Substitutions in a nanobody directed at a Bacteroidales tetratricopeptide repeat protein

Target sequence: METIRQLINDNKTDEALRLLNEYIKKNASDDEAFYLRGNVYRKMGDIRQALNNYLTAMELNPDSPAQTAYNAQIKILDFYNKDMFNH

Starting nanobody (VHH) sequence: QVQLQESGGGLVQAGGSLRLSCAASEHTASIPQVGWFRQAPGKEREFVAAIVLVVGRTYYADSVKGRFTISRDNAKRTQYLQMSSLKPEDTAVYYCAAGRRVPRYNRPENYQYWGQGTQVTVSS

Modelled complex:
Amino acid sequence: METIRQLINDNKTDEALRLLNEYIKKNASDDEAFYLRGNVYRKMGDIRQALNNYLTAMELNPDSPAQTAYNAQIKILDFYNKDMFNH
Amino acid sequence: QVQLQESGGGLVQAGGSLRLSCAASEHTASIPQVGWFRQAPGKEREFVAAIVLVVGRTYYADSVKGRFTISRDNAKRTQYLQMSSLKPEDTAVYYCAAGRRVPRYNRPENYQYWGQGTQVTVSS
């Protein structure tokens, strides 16, 4: 996990995502892994996937820092677009 | 201020279908979770279904899974509960709700806004 955090900090999002995908295949109940994958998707601009991963992290651990990240993204989407929902 | 209004309740035969609607009086863009609860006479309010906005993830009580479908029309800011294969034990007042505590979907205390309720009665 520390190597993945470093890759995220260095904006090496493609490598971080690849490593997280492999890690999650073997560790599907690790809430931190979903939180970090959410951060990677956010940096890549895929906000839907970021929110989806944050939600999974919070389902696994109600105290996950993903709650703060989720709420921040909702505030940003609300600020840019009063109707931020598709469909 | 957010106000919720349910509609579509009524009397229906067992095995039948019914669609409930819930409209917000104001824009609800900052309220990320909407749900349905129900309360039968002499019982506590129980969770039925919820949907998390923007992601669209859905949750259902075991008693309704496979029979009920929650959905959202974002353009109309209206949520729906499609009920099928209805049973007499589904008889209750149905309430729509909206809450900010994602994904704390199955407890009434996690919802800050509530409708007045609509009666659903399923005859045998």

The site on the tetratricopeptide repeat protein was largely helical. The nanobody's CDR2 loop covered the hydrophobic target residues L51, L55 and I74 and the polar N52, T56 and E59, while CDR3 reached target P62, Q67 and Y70, and CDR1 met target F85. Residues are numbered sequentially along each chain, not by an antibody scheme. All structures, and all judgments of stronger or weaker binding, were computed rather than measured.

Design 1. Binder substitutions H27E and V55L were made in the starting sequence. H27 had no stable target contact, and V55 packed against target L51 and N52. The pair was predicted to weaken binding. No reliable bound structure emerged, so the cause was uncertain, though leucine may have crowded the space that valine filled.

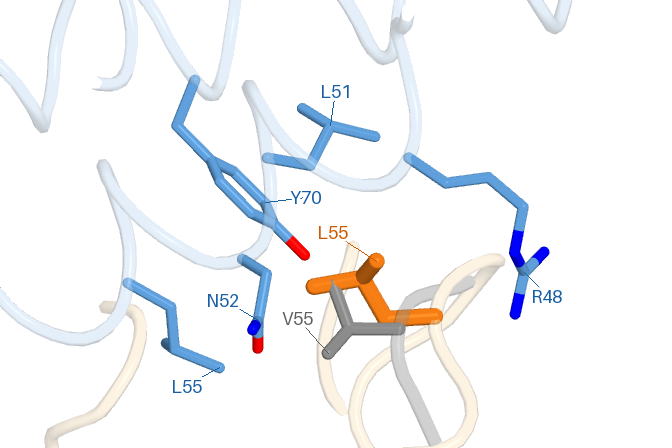
Binder V55L near target L51, N52 and L55, with the old side chain gray, the new one orange and target residues blue. Here and below, any dashes link polar atoms that lie close in one sampled model; the discussion ignores those that don't recur across predictions.

Design 2. A29M, L53G and V54E replaced binder residues that all touched target F85. V54 also contacted target L51 and I74, and its backbone hydrogen-bonded to target R48. The predicted effect was strongly negative. The complex could not be modelled confidently; a charge placed against hydrophobic side chains was one plausible cost.

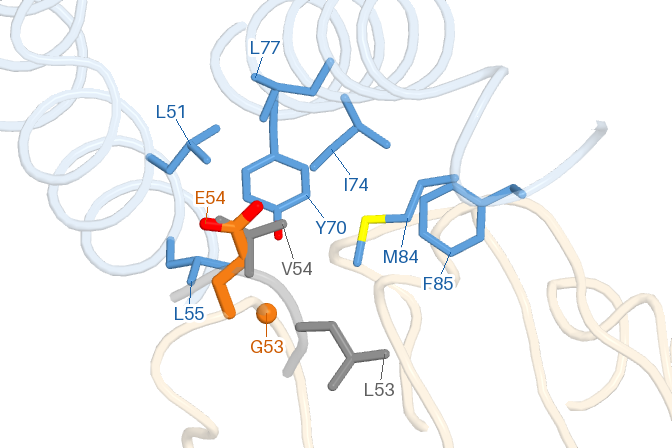
Binder V54E and L53G beside target L51, I74 and F85.

Design 3. R57K was paired with V102W. Binder R57 hydrogen-bonded to target N52 and T56, lay against L55 and formed a salt bridge with E59; binder V102 contacted target Y70 and Q67. The design came out behind in the prediction, with no dependable placement. Lysine keeps the charge but probably could not reproduce the hydrogen bonding of arginine's broad guanidinium group.

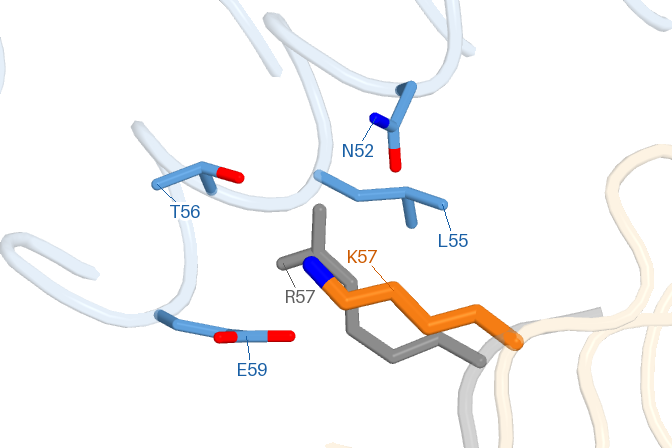
Binder R57K with target N52, L55, T56 and E59.

Design 4. The binder received Y59D, P103Q and R104P. Y59 had hydrogen-bonded to target E59, P103 had touched target M58 and E59, and R104 had rested on target P62. The set was predicted to destabilize the complex greatly. Its contacts were unresolved, but aspartate may have repelled target E59.

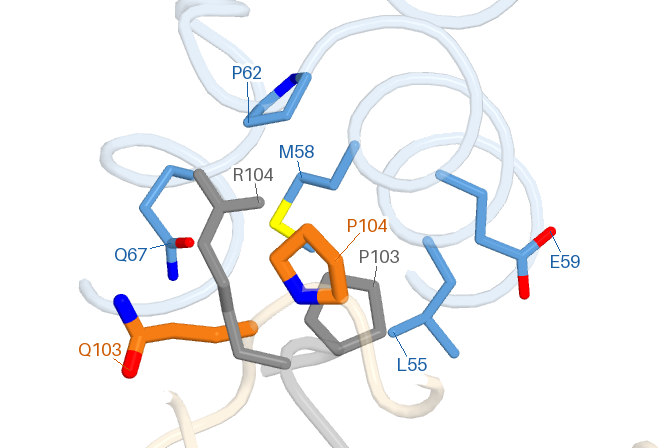
Binder P103Q and R104P near target M58, E59 and P62.

Design 5. Of the binder residues replaced by P32H, V54L and R100H, only V54 had steady contacts, with target R48, L51, I74 and F85. The combination was predicted to strengthen binding and became the running best. Binder H32 now packed against target I74 and D78 and hydrogen-bonded to D78. Binder L54 kept target R48, L51 and I74, while H100 made no lasting contact. The new CDR1 interactions may have outweighed a lost hydrogen bond from binder V102 to target Q67, although no substitution was tested alone.

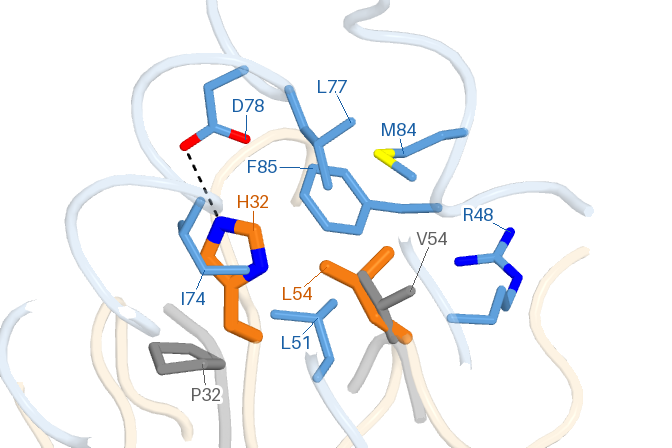
Binder V54L and P32H with target R48, L51, I74 and D78.

Design 6. H32E, V55I and Y59M were added to design 5. Binder H32 had engaged target I74 and D78, V55 target L51, N52 and L55, and Y59 target E59. The predicted effect was negative. Binder E32 only grazed target I74, and M59 only grazed target E59. The lost hydrogen bonds probably cost more than was gained by binder I55 reaching target R48 and binder Y105 bonding to target E59.

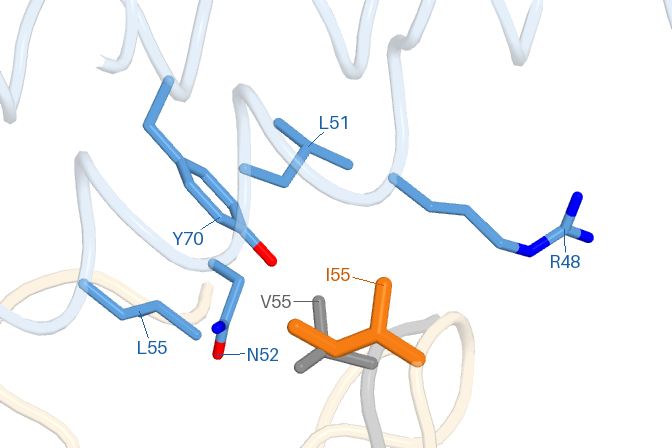
Binder V55I among target R48, L51, N52 and L55.

Design 7. S30W, V102L and R104S came next. Binder S30 had brushed target D78, V102 had packed against target Y70, and R104 had hydrogen-bonded to the target P62 backbone and paired with D63. Binding was predicted to weaken. The bound geometry was uncertain, but serine could not have kept arginine's salt bridge, a possible contributor.

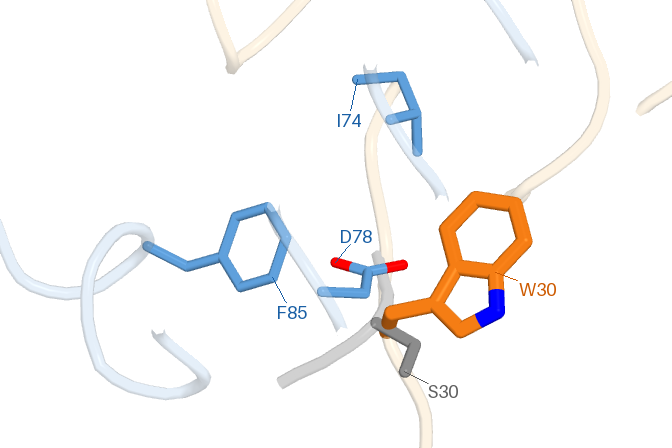
Binder S30W, overlaid on the earlier design's pose, near target I74, D78 and F85.

Design 8. T28I, V55L and R104K altered a binder threonine with no steady contact, the valine on target L51, N52 and L55, and the arginine at target P62 and D63. The design fell behind in the prediction and gave no trustworthy structure. Both interface changes were conservative, suggesting that shape mattered beyond hydrophobicity or charge.

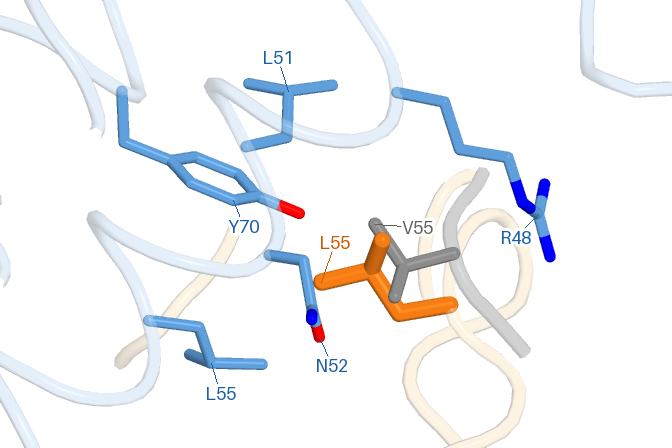
Binder V55L beside target L51, N52 and L55.

Design 9. V52L, V55Y and P103T were combined. Both binder valines had touched target L55, with V55 also on target L51 and N52, while P103 had met target M58 and Q67. The predicted effect was strongly negative. New contacts could not be assigned, though tyrosine may have been too bulky for binder position 55.

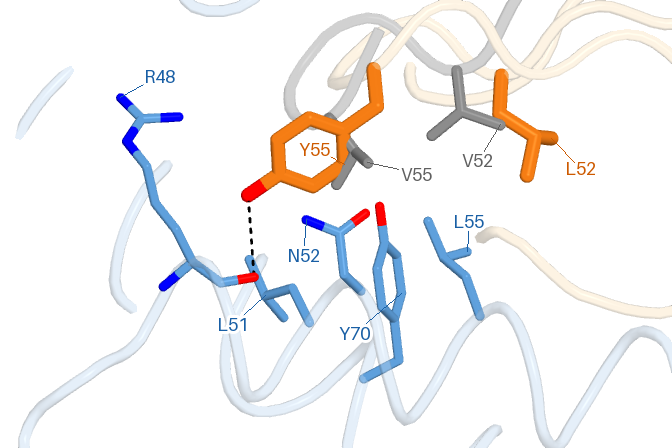
Binder V55Y and V52L with target L51, N52, L55 and Y70.

Design 10. The substitutions were I31L, L54I and R57K. Binder I31 had no persistent contact, L54 met target R48, L51 and I74, and R57 linked target N52, L55, T56 and E59. The design came out far behind in the prediction, its placement undetermined. Loss of arginine's network was again a candidate cause, perhaps compounded by isoleucine's branching close to the backbone.

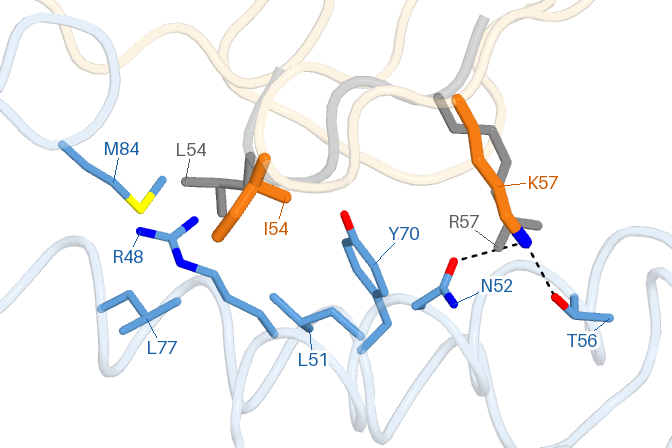
Binder L54I and R57K near target R48, L51, N52, T56 and E59.

Design 11. R57G, V102I and P103G replaced the same binder arginine, the valine on target Y70 and the proline on target M58 and Q67. They were predicted to weaken binding greatly, and no credible arrangement was found. Removing the arginine side chain probably contributed, as glycine offers nothing in its place.

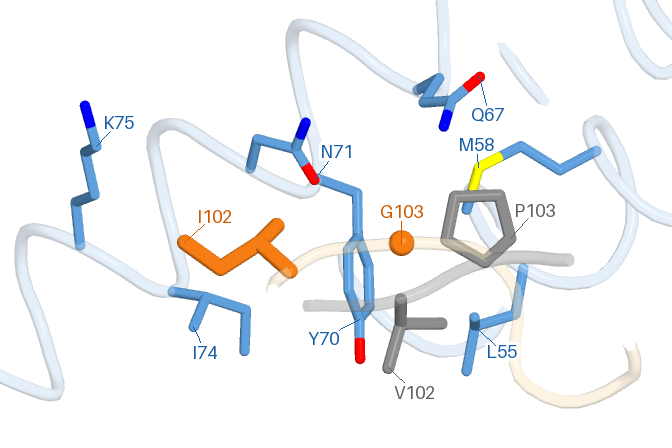
Binder V102I and P103G beside target M58, Q67 and Y70.

Design 12. A29F, R57F and Y59A changed a binder alanine lightly touching target D78, together with the arginine and tyrosine that converged on target E59. The complex was predicted to be much less stable. Its geometry was unclear, but neither phenylalanine nor alanine has a side chain that can hydrogen-bond, which likely left that glutamate without partners.

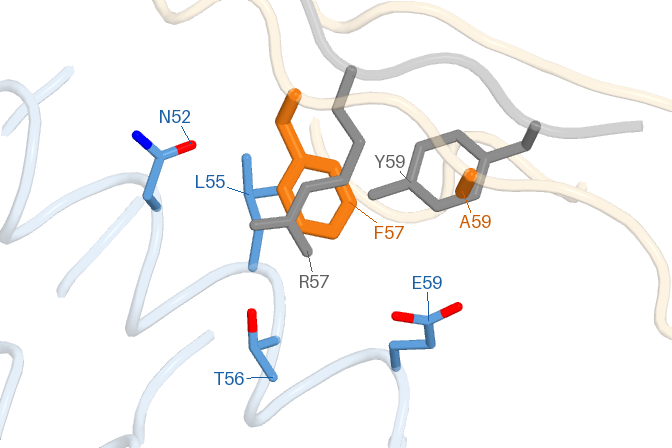
Binder R57F and Y59A with target N52, L55, T56 and E59.

Design 13. R57Q and R101K replaced the binder arginine spanning target N52, T56 and E59 and another that only skimmed target N71. The predicted effect was large and negative, with no reliable model of the contacts. Glutamine can donate hydrogen bonds but, being shorter and neutral, presumably could not stand in for R57.

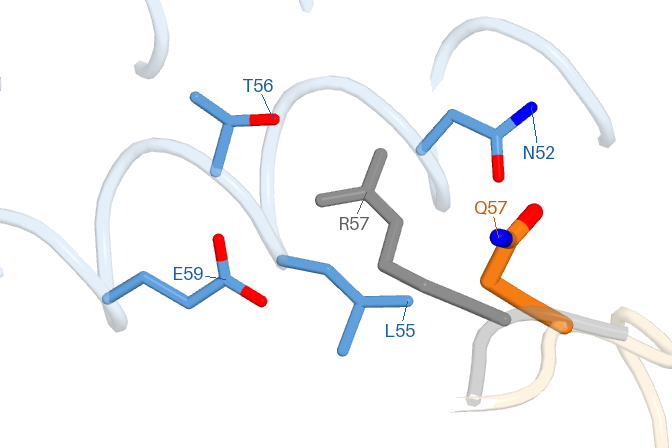
Binder R57Q near target N52, T56 and E59.

Design 14. Q33M, V52I and R101E were introduced together. Binder Q33 had no stable contact, V52 lay against target L55, and R101 skimmed target N71. The design came out ahead in the prediction and replaced design 5 as the running best. Binder E101 packed against target N71 and formed a salt bridge with K75, I52 stayed on target L55, and M33 did not steadily engage. Binder P103 lost its packing on target M58 and Q67. Charge complementarity with target K75 was a plausible, though not isolated, source of the gain.

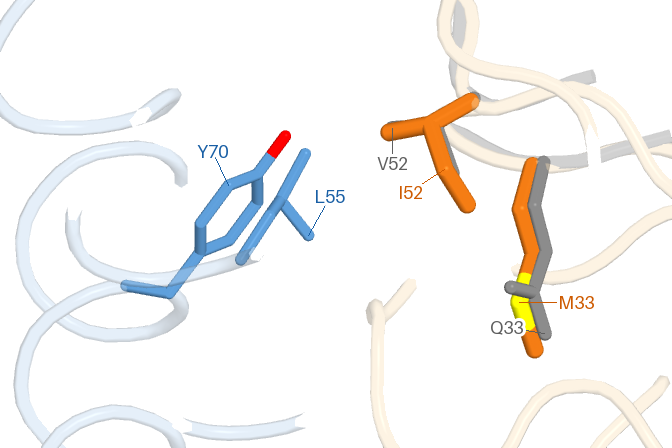
Binder V52I and Q33M with target L55 and Y70.

Design 15. H27F, Y59E and V102T were made in design 14. Binder H27 had grazed target F85, Y59 had bonded to target E59, and V102 had packed on target Y70 with a backbone hydrogen bond to N71. Binding was predicted to weaken sharply. No firm structure resulted; repulsion between glutamates and a more polar neighbor for target Y70 were possible causes.

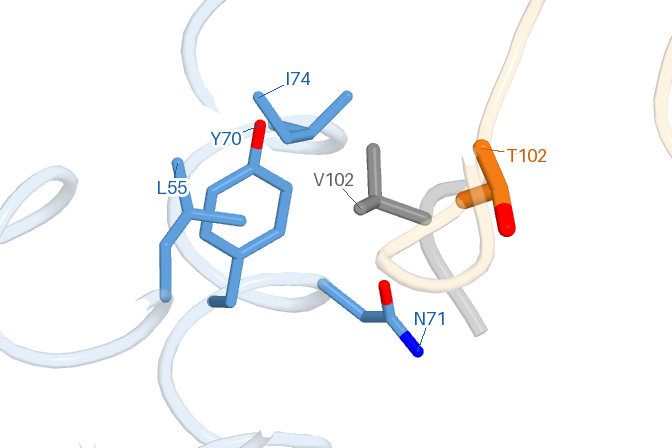
Binder V102T beside target Y70, N71 and I74.

Design 16. R57F and E101D changed the binder arginine at target N52, T56 and E59 and the glutamate at target N71 and K75. The pair was predicted to destabilize the complex severely, leaving its arrangement uncertain. Phenylalanine presumably forfeited the polar network, and the shorter aspartate may have reached target K75 less well.

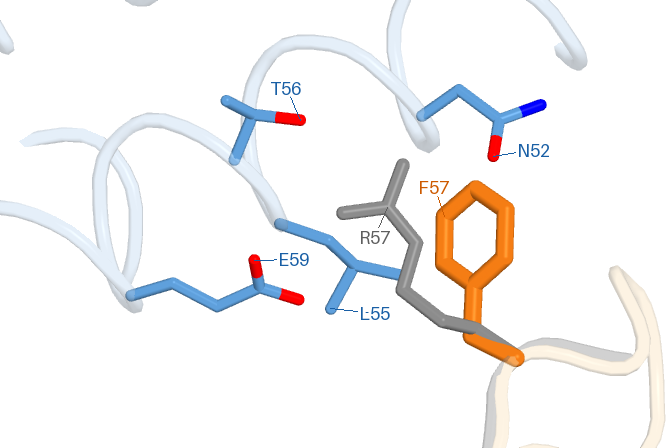
Binder R57F, overlaid on the earlier design's pose, with target N52, L55, T56 and E59.

Design 17. A29S and P103G affected binder residues with only glancing contacts, A29 with target D78, N81 and F85, and P103 with target Q67 and N71. The predicted effect was positive, making this the running best. Binder S29 lightly touched target D78, and G103 target Q67, so the contacts did not explain the gain. The result suggested that P103G was not the main problem in design 11, although the backgrounds differed.

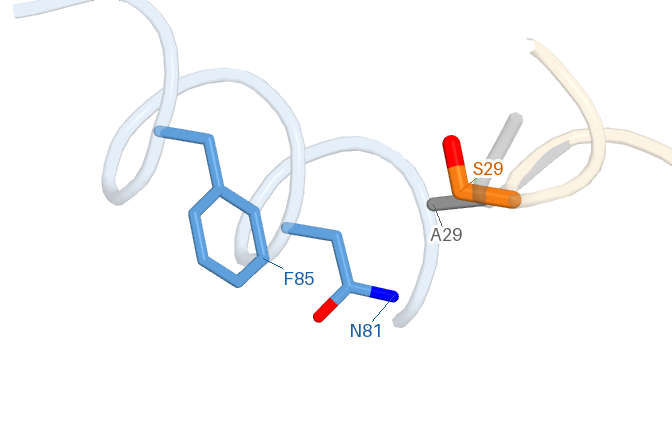
Binder A29S near target N81 and F85.

Design 17 was the best overall, carrying A29S, P32H, Q33M, V52I, V54L, R100H, R101E and P103G. It came out far ahead of the start in the prediction, with an interface modelled at moderate confidence.

Final sequence: QVQLQESGGGLVQAGGSLRLSCAASEHTSSIHMVGWFRQAPGKEREFVAAIILLVGRTYYADSVKGRFTISRDNAKRTQYLQMSSLKPEDTAVYYCAAGHEVGRYNRPENYQYWGQGTQVTVSS

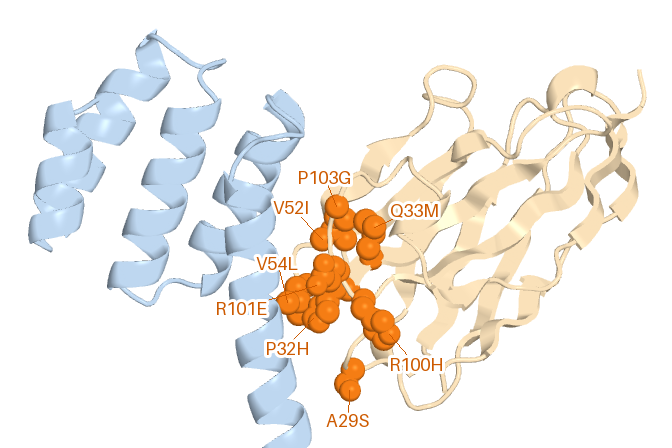
The whole final complex, with the target pale blue, the binder pale orange and side chains that differ from the start as orange spheres.

Overall, the predictions favored a binder that covered the target's hydrophobic patch and hydrogen-bonded around it. In CDR2, this meant arginine at 57 for target N52, T56 and E59, tyrosine at 59 for target E59, and compact aliphatic residues, I52 and V55, over target L55 and L51. Binder L54 was carried forward but was not among the final steady contacts. In CDR1, the favored H32 met target I74 and D78. In CDR3, E101 and V102 engaged target N71 and Y70, and R104 paired with target D63; the salt bridge to target K75 did not persist in the final model.

The predictions disfavored every design that replaced binder V55, R57, Y59, V102 or R104, even conservatively, and those that put an acidic residue at binder position 32, 54 or 59. Because substitutions always came in groups, these preferences remain inferences. The predicted gains came from designs that kept this core, made only modest aliphatic exchanges beside it, and varied loop positions that had little contact with the target.